A phenylalanine on a strand near the N-terminus is the landmark of this site, lying beside a patch of helical leucines and isoleucines. The target is a plasmid stabilization protein from Flavobacterium sp., and the binder is a nanobody, numbered sequentially along its chain. Every verdict on binding comes from a prediction, as does every structure, and nothing is measured.

Target: MEIIFMNSYLRALKKIKNADLILDLNKAIENVENAVTFSEILNVKKLSGFSNCYRIKVNNYRIGLVLDNNVITFVQFEHRKDIYKKFP

Starting nanobody: QVQLQESGGGLVQAGGSLRLSCAASGITSDPPVFAWYRQTPGKQRERIAIILPEDFTSYVDSVKGRFTISRDDAKNTMYLQMNSLIPEDTAVYYCNLQQEKGGPAEKFWGRGTQVTVSS

Folding the sequences together gives this model.
Amino acid sequence: MEIIFMNSYLRALKKIKNADLILDLNKAIENVENAVTFSEILNVKKLSGFSNCYRIKVNNYRIGLVLDNNVITFVQFEHRKDIYKKFP
Amino acid sequence: QVQLQESGGGLVQAGGSLRLSCAASGITSDPPVFAWYRQTPGKQRERIAIILPEDFTSYVDSVKGRFTISRDDAKNTMYLQMNSLIPEDTAVYYCNLQQEKGGPAEKFWGRGTQVTVSS
């Protein structure tokens, strides 16, 4: 899958210091990158009420994604309690 | 304008190693996303490795464990260390840079460097 990273996602990553979380996030990126179709992406769920908005579960955290024209954009990363204050 | 120049390609025997470099100029204040792509004749260009700011990395399965992407932000340079090369790694390797500058993210491409792995 073609992937793009927004600065909002990249800024959120700069704050991470936990080595295990960093490894889990790298696995999530690899899973998306290696997927041939969107249905192959693990731990993904569509957000109710929004067109083309999804999230990936990574431990207690969530990655906010947008799918448009076969391009996946990493928009946001935040704790499960806070992600929907910022995404979509 | 962002410009990318690859170097380090060449001919190498199977089992050998090469190190590719990508020098970038014209980068904005934020560190960009770097990636390596490769392309064989008649096939689509394939992303094989990506590195985000703060050194988050991702690899496709075919190169994982053999290739290592890295970056030196002080030199605006990205690297690809390629070990245990096999003939199937023969391709043109392209440097790619993505950055968001007050608008949609933009992607920039180098001219490519040929890597040829002989059996």
């Amino acid at each position: 899958m073609e992937i793009i990273f927004m600065n909002s996602y990249l800024r959120a990553l700069k704050k991470i210091k936990n080595a295990d979380l960093i490894l889990d996030l790298n696995k999530a990126i690899e899973n998306v990158e290696n997927a041939v179709t969107f249905s192959e992406i693990l731990n993904v769920k569509k957000l109710s009420g929004f067109s083309n908005c999804y999230r990936i579960k990574v431990n207690n955290y969530r990655i906010g994604l947008v799918l448009d024209n076969n391009v996946i954009t990493f928009v946001q990363f935040e704790h499960r309690k806070d992600i929907y204050k910022k995404f979509p | 304008q962002v410009q990318l120049q690859e170097s380090g390609g060449g001919l190498v025997q199977a089992g050998g190693s090469l190190r590719l470099s990508c020098a970038a100029s014209g980068i904005t204040s934020d560190p960009p996303v770097f990636a390596w792509y490769r392309q064989t004749p008649g096939k689509q260009r394939e992303r094989i490795a990506i590195i985000l700011p703060e050194d988050f990395t991702s690899y496709v399965d075919s190169v994982k464990g053999r290739f290592t992407i890295s970056r030196d932000d002080a030199k605006n340079t990205m690297y690809l260390q390629m070990n245990s090369l096999i003939p199937e790694d023969t391709a043109v390797y392209y440097c790619n840079l993505q950055q968001e500058k007050g608008g949609p993210a933009e992607k920039f491409w180098g001219r490519g460097t040929q890597v040829t792995v002989s059996s």

Trial 1 mutates F to L at position 56 in CDR2, and the predicted effect is negative. The original ring rests against the target's L13, I22, L25 and N26. Leucine may be too small to span that patch, though the variant has no reliable pose to check.

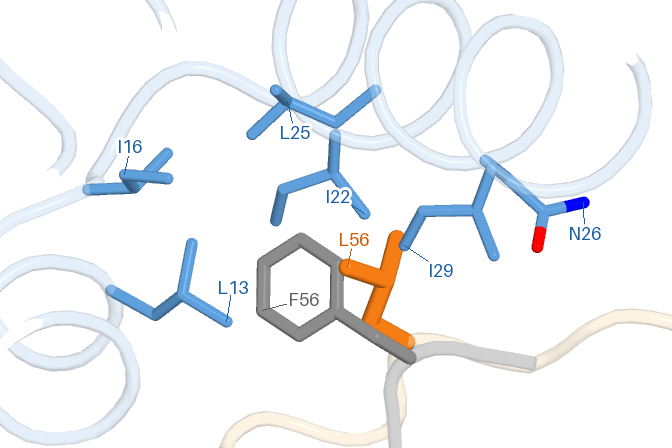
F to L at position 56 near target L13, I22 and L25, with the old side chain gray, the new one orange and target residues blue. Throughout, dashed lines are the polar contacts of just the one model drawn; a bond that most other predictions lack is treated as absent in the text.

In trial 2, L to Y at position 52 in CDR2 is strongly disfavored by the calculation. The leucine sits against the target's F5 and L10. No trustworthy pose emerges with tyrosine, so crowding by the larger ring is only a guess.

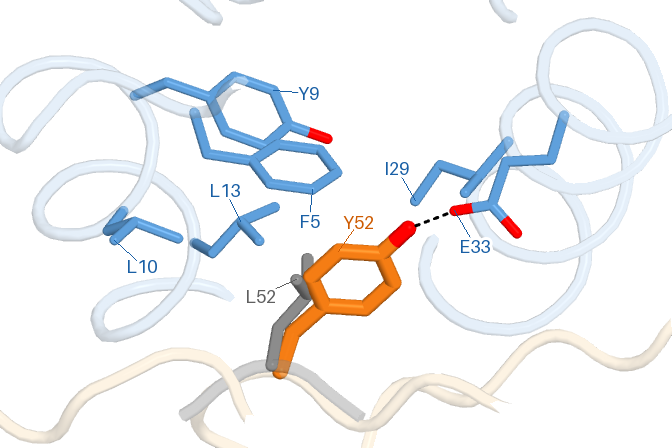
L to Y at position 52, with target F5, Y9 and L10.

Trial 3 combines L to F at position 52 with F to I at position 56, and is far inferior by the score. Both hydrophobic contacts change shape at once and the pose is again uncertain, so neither mutation can be singled out.

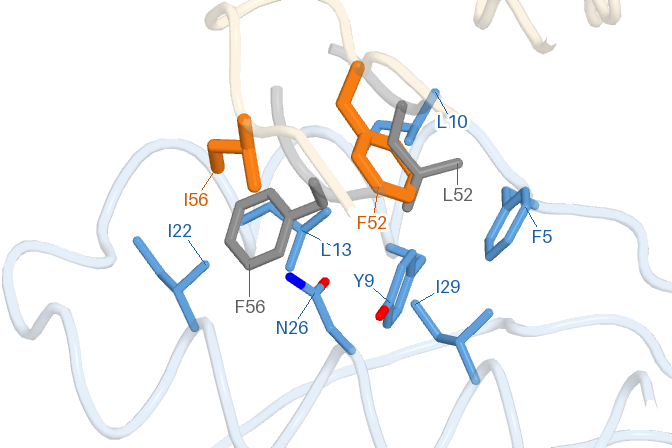
L to F at position 52 and F to I at position 56, with target F5, L10, L13 and I22.

With P to L at position 53 in CDR2, trial 4 has a large positive predicted effect. Proline touches the target's L10, whereas leucine reaches L13 and K14. The binder's E54 leaves K14, but its F56 picks up I16, and its D55 gains contact with I22 and a backbone hydrogen bond to N26. A longer nonpolar side chain and a freer backbone probably help the loop settle against the helices. This becomes the best design so far.

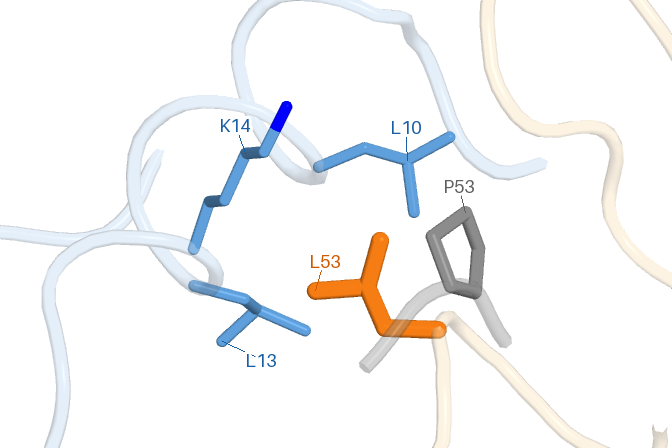
P to L at position 53, with target L10, L13 and K14.

Trial 5 tries F to Y at position 56, and the predicted effect is neutral. The ring stays against the target's L13, I22 and L25 and adds a hydrogen bond to the L13 backbone. However, it loses I16, and the binder's D55 loses I22. The gains and losses seem to cancel, and phenylalanine stays.

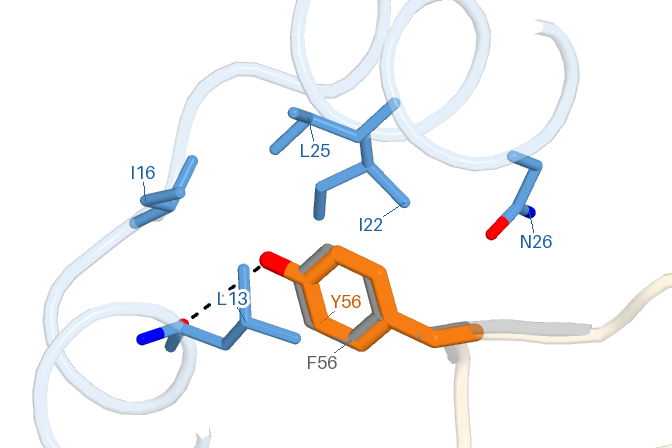
F to Y at position 56, with target L13, I16, I22 and L25.

The calculation strongly disfavors trial 6, S to F at position 58 in CDR2. Serine lies against the target's I29 and E30, hydrogen bonding to the E30 backbone. Phenylalanine touches both and N26 as well, but that bond disappears, as does the backbone bond from binder T57 to N26. Contacts with target I16 and I22 also go, suggesting that the ring props the loop away from the surface.

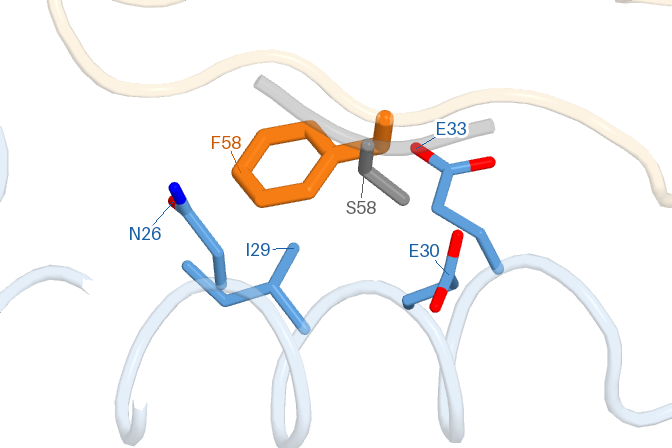
S to F at position 58, with target N26, I29 and E30.

Trial 7, L to N at position 52, is far inferior by the score. In the best design so far, this leucine nestles among the target's F5, L10 and L13. Asparagine is similar in size but polar, which likely suits that greasy setting poorly, although its pose is too uncertain to confirm this.

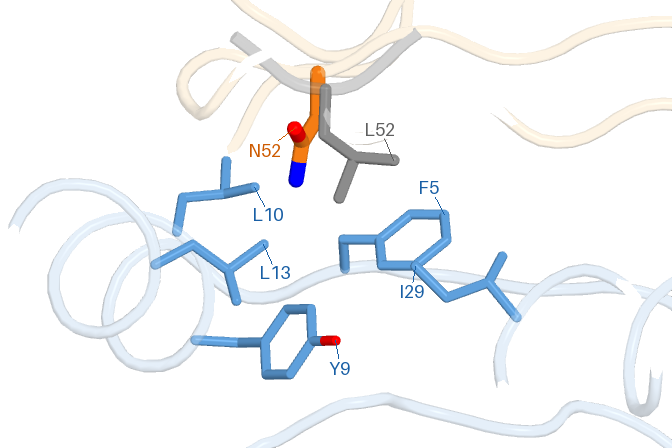
L to N at position 52, overlaid on the earlier design's pose, with target F5, L10 and L13.

For trial 8, K to N at position 107 in CDR3, the predicted effect is negative. Lysine forms a salt bridge with the target's E2 and a hydrogen bond to the I3 backbone, while the shorter, neutral asparagine makes no lasting contact. Binder Q98 now bonds to I3 and A105 meets I4, but apparently they cannot make up the loss.

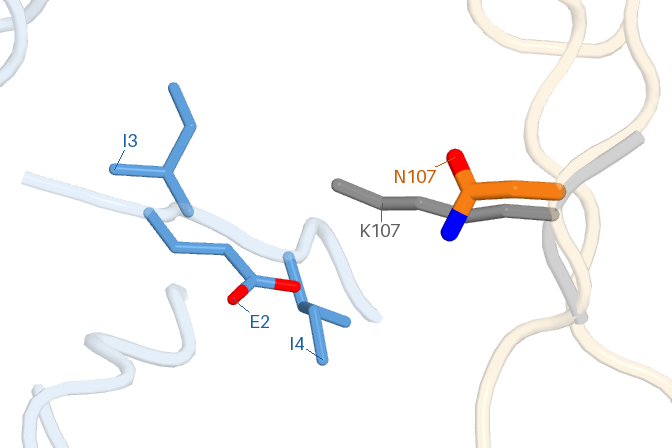
K to N at position 107, with target E2, I3 and I4.

Trial 9 pairs Y to F at position 59 in CDR2 with E to M at position 100 in CDR3, and is disfavored by the calculation. Position 59 loses its backbone hydrogen bond to the target's E30. Methionine lies against target M6, giving up the glutamate's packing and hydrogen bond with N7. Either loss could outweigh a new bond from binder D61 to N34.

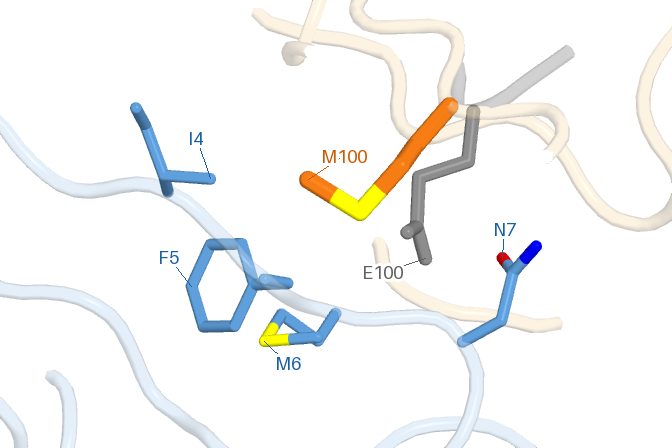
E to M at position 100, with target M6 and N7.

Trial 10 makes two CDR3 mutations, E to K at position 100 and A to L at position 105, and the predicted effect is strongly negative. Leucine sits more firmly on the target's I4 than alanine does, but lysine only grazes N7. The hydrogen bonds from binder Q98 and K107 to the backbone of target F5 and I3 vanish too. The pair seems to unseat CDR3 from the strand.

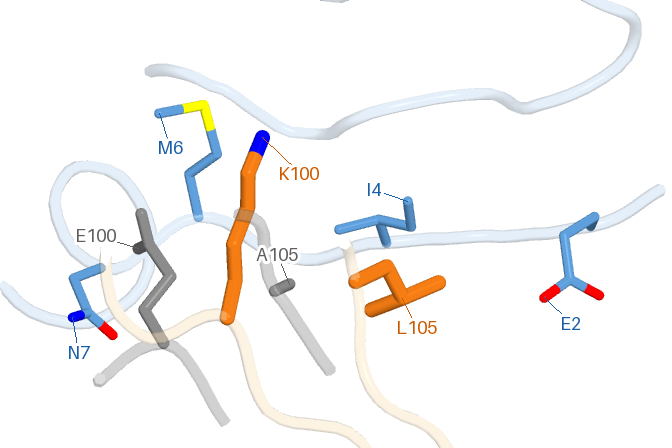
E to K at position 100 and A to L at position 105, with target I4 and N7.

In trial 11, V to I at position 33 in CDR1 plus T to R at position 57 in CDR2 is inferior by the score. Position 33 still meets the target's F5 and L10, and position 57 keeps its backbone bond to N26. These contacts explain little, though elsewhere binder F56 slips off I16 and Q98 off I4.

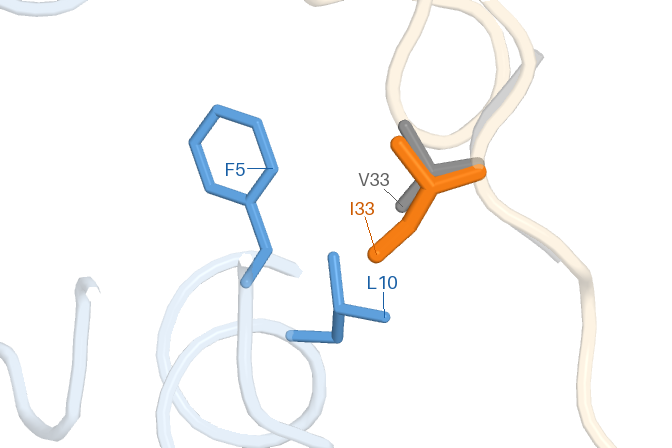
V to I at position 33, with target F5 and L10.

Trial 12 changes Q to F at position 98 in CDR3, which the calculation heavily disfavors. Glutamine both rests on the target's I4 and hydrogen bonds to the F5 backbone. Phenylalanine touches both residues but cannot make that bond, and binder K107 loses its bond to I3. The strand's backbone evidently needs polar partners.

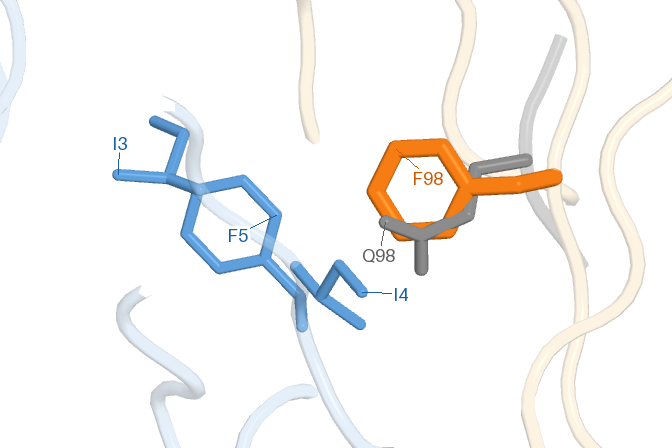
Q to F at position 98, with target I3, I4 and F5.

Trial 13, P to L at position 31 in CDR1, is superior by the score. Proline only brushes the target's L10, while leucine settles against both L10 and N7, and binder E100 gains a backbone hydrogen bond to N7. The extra reach plausibly extends the hydrophobic contact. This design, which also carries L53, is now the best design so far.

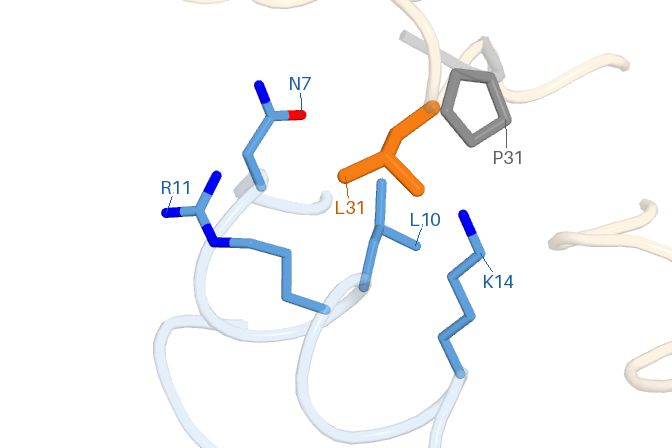
P to L at position 31, with target N7 and L10.

The predicted effect of trial 14, I to V at position 50 with S to R at position 58, both in CDR2, is strongly negative. Valine largely withdraws from the target's F5. Arginine turns the serine's hydrogen bond with target E33 into a salt bridge, but binder D61 ends up near the like-charged E30. Contacts with target M1, I16 and I22 are also lost. Bulk at 58 may again displace the loop, though the smaller valine could matter as much.

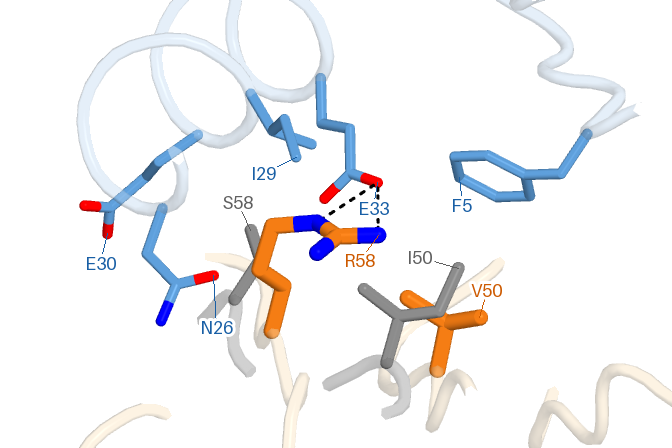
S to R at position 58 and I to V at position 50, with target F5, E30 and E33.

Trial 15 mutates L to T at position 31 and is disfavored by the calculation. Threonine swaps packing against the target's N7 for a hydrogen bond and touches L10 and K14, while binder D30 gains a salt bridge to K14. These exposed polar contacts are probably worth less than the leucine's nonpolar cover, so L31 stays.

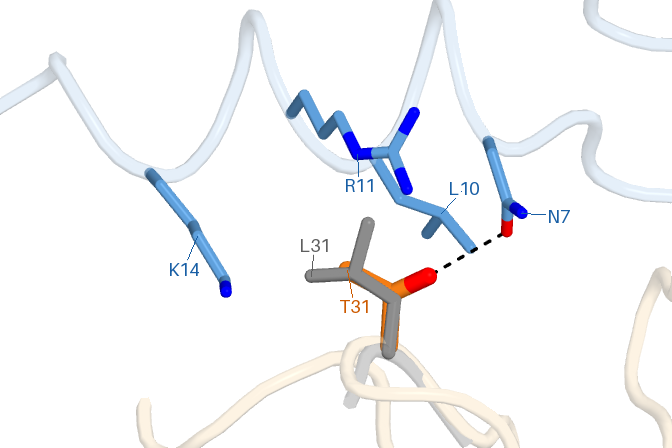
L to T at position 31, with target N7, L10 and K14.

Trial 16 combines D to L at position 55 in CDR2 with S to G at position 58, and the predicted effect is positive. Position 55 keeps its backbone bond to the target's N26 and now presents a nonpolar side chain to I22. Glycine gives up the hydrogen bond to E33 and only skims I29 and E30, while binder D61 gains packing and a hydrogen bond with N34. A better match to I22, less bulk at 58, or both could be responsible. Both mutations are kept.

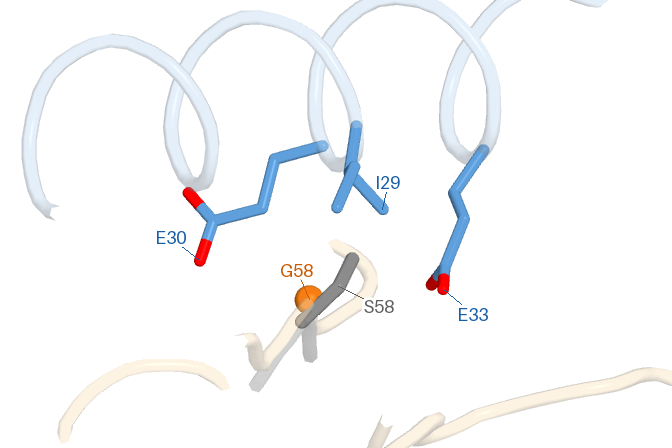
S to G at position 58, with target I29, E30 and E33.

The best design overall is that of trial 16, carrying L31, L53, L55 and G58. It is far superior to the starting nanobody by the score, and its interface is predicted with confidence.

Final nanobody: QVQLQESGGGLVQAGGSLRLSCAASGITSDLPVFAWYRQTPGKQRERIAIILLELFTGYVDSVKGRFTISRDDAKNTMYLQMNSLIPEDTAVYYCNLQQEKGGPAEKFWGRGTQVTVSS

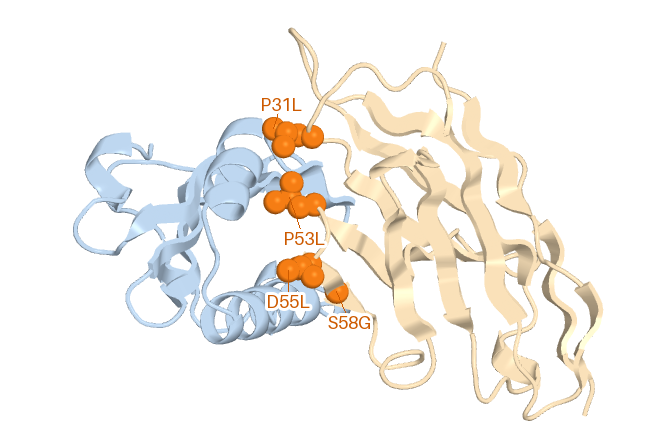
The final complex, with the target pale blue, the binder pale orange and the side chains that differ from the start as orange spheres.

For this target, the predictions favor a well-fitted hydrophobic center with polar contacts at its edges. Binder V33, I50 and L52 cover the target's F5, and neither an aromatic nor a polar substitute at 52 fares well. Leucines at 31 and 53 extend the cover over target L10 and L13, and position 56 does best with an aromatic ring facing L13, I22 and L25. Leucine at 55 and glycine at 58 are favored as a pair.

Along the target's strand, the calculation prefers binder Q98 and K107 for their backbone hydrogen bonds and the lysine's salt bridge to E2. E100 at target N7 also looks worth keeping, though it is only ever changed alongside another residue. The predictions argue against bulk at 58, and against new contacts that cost CDR3 its hydrogen bonds to the strand.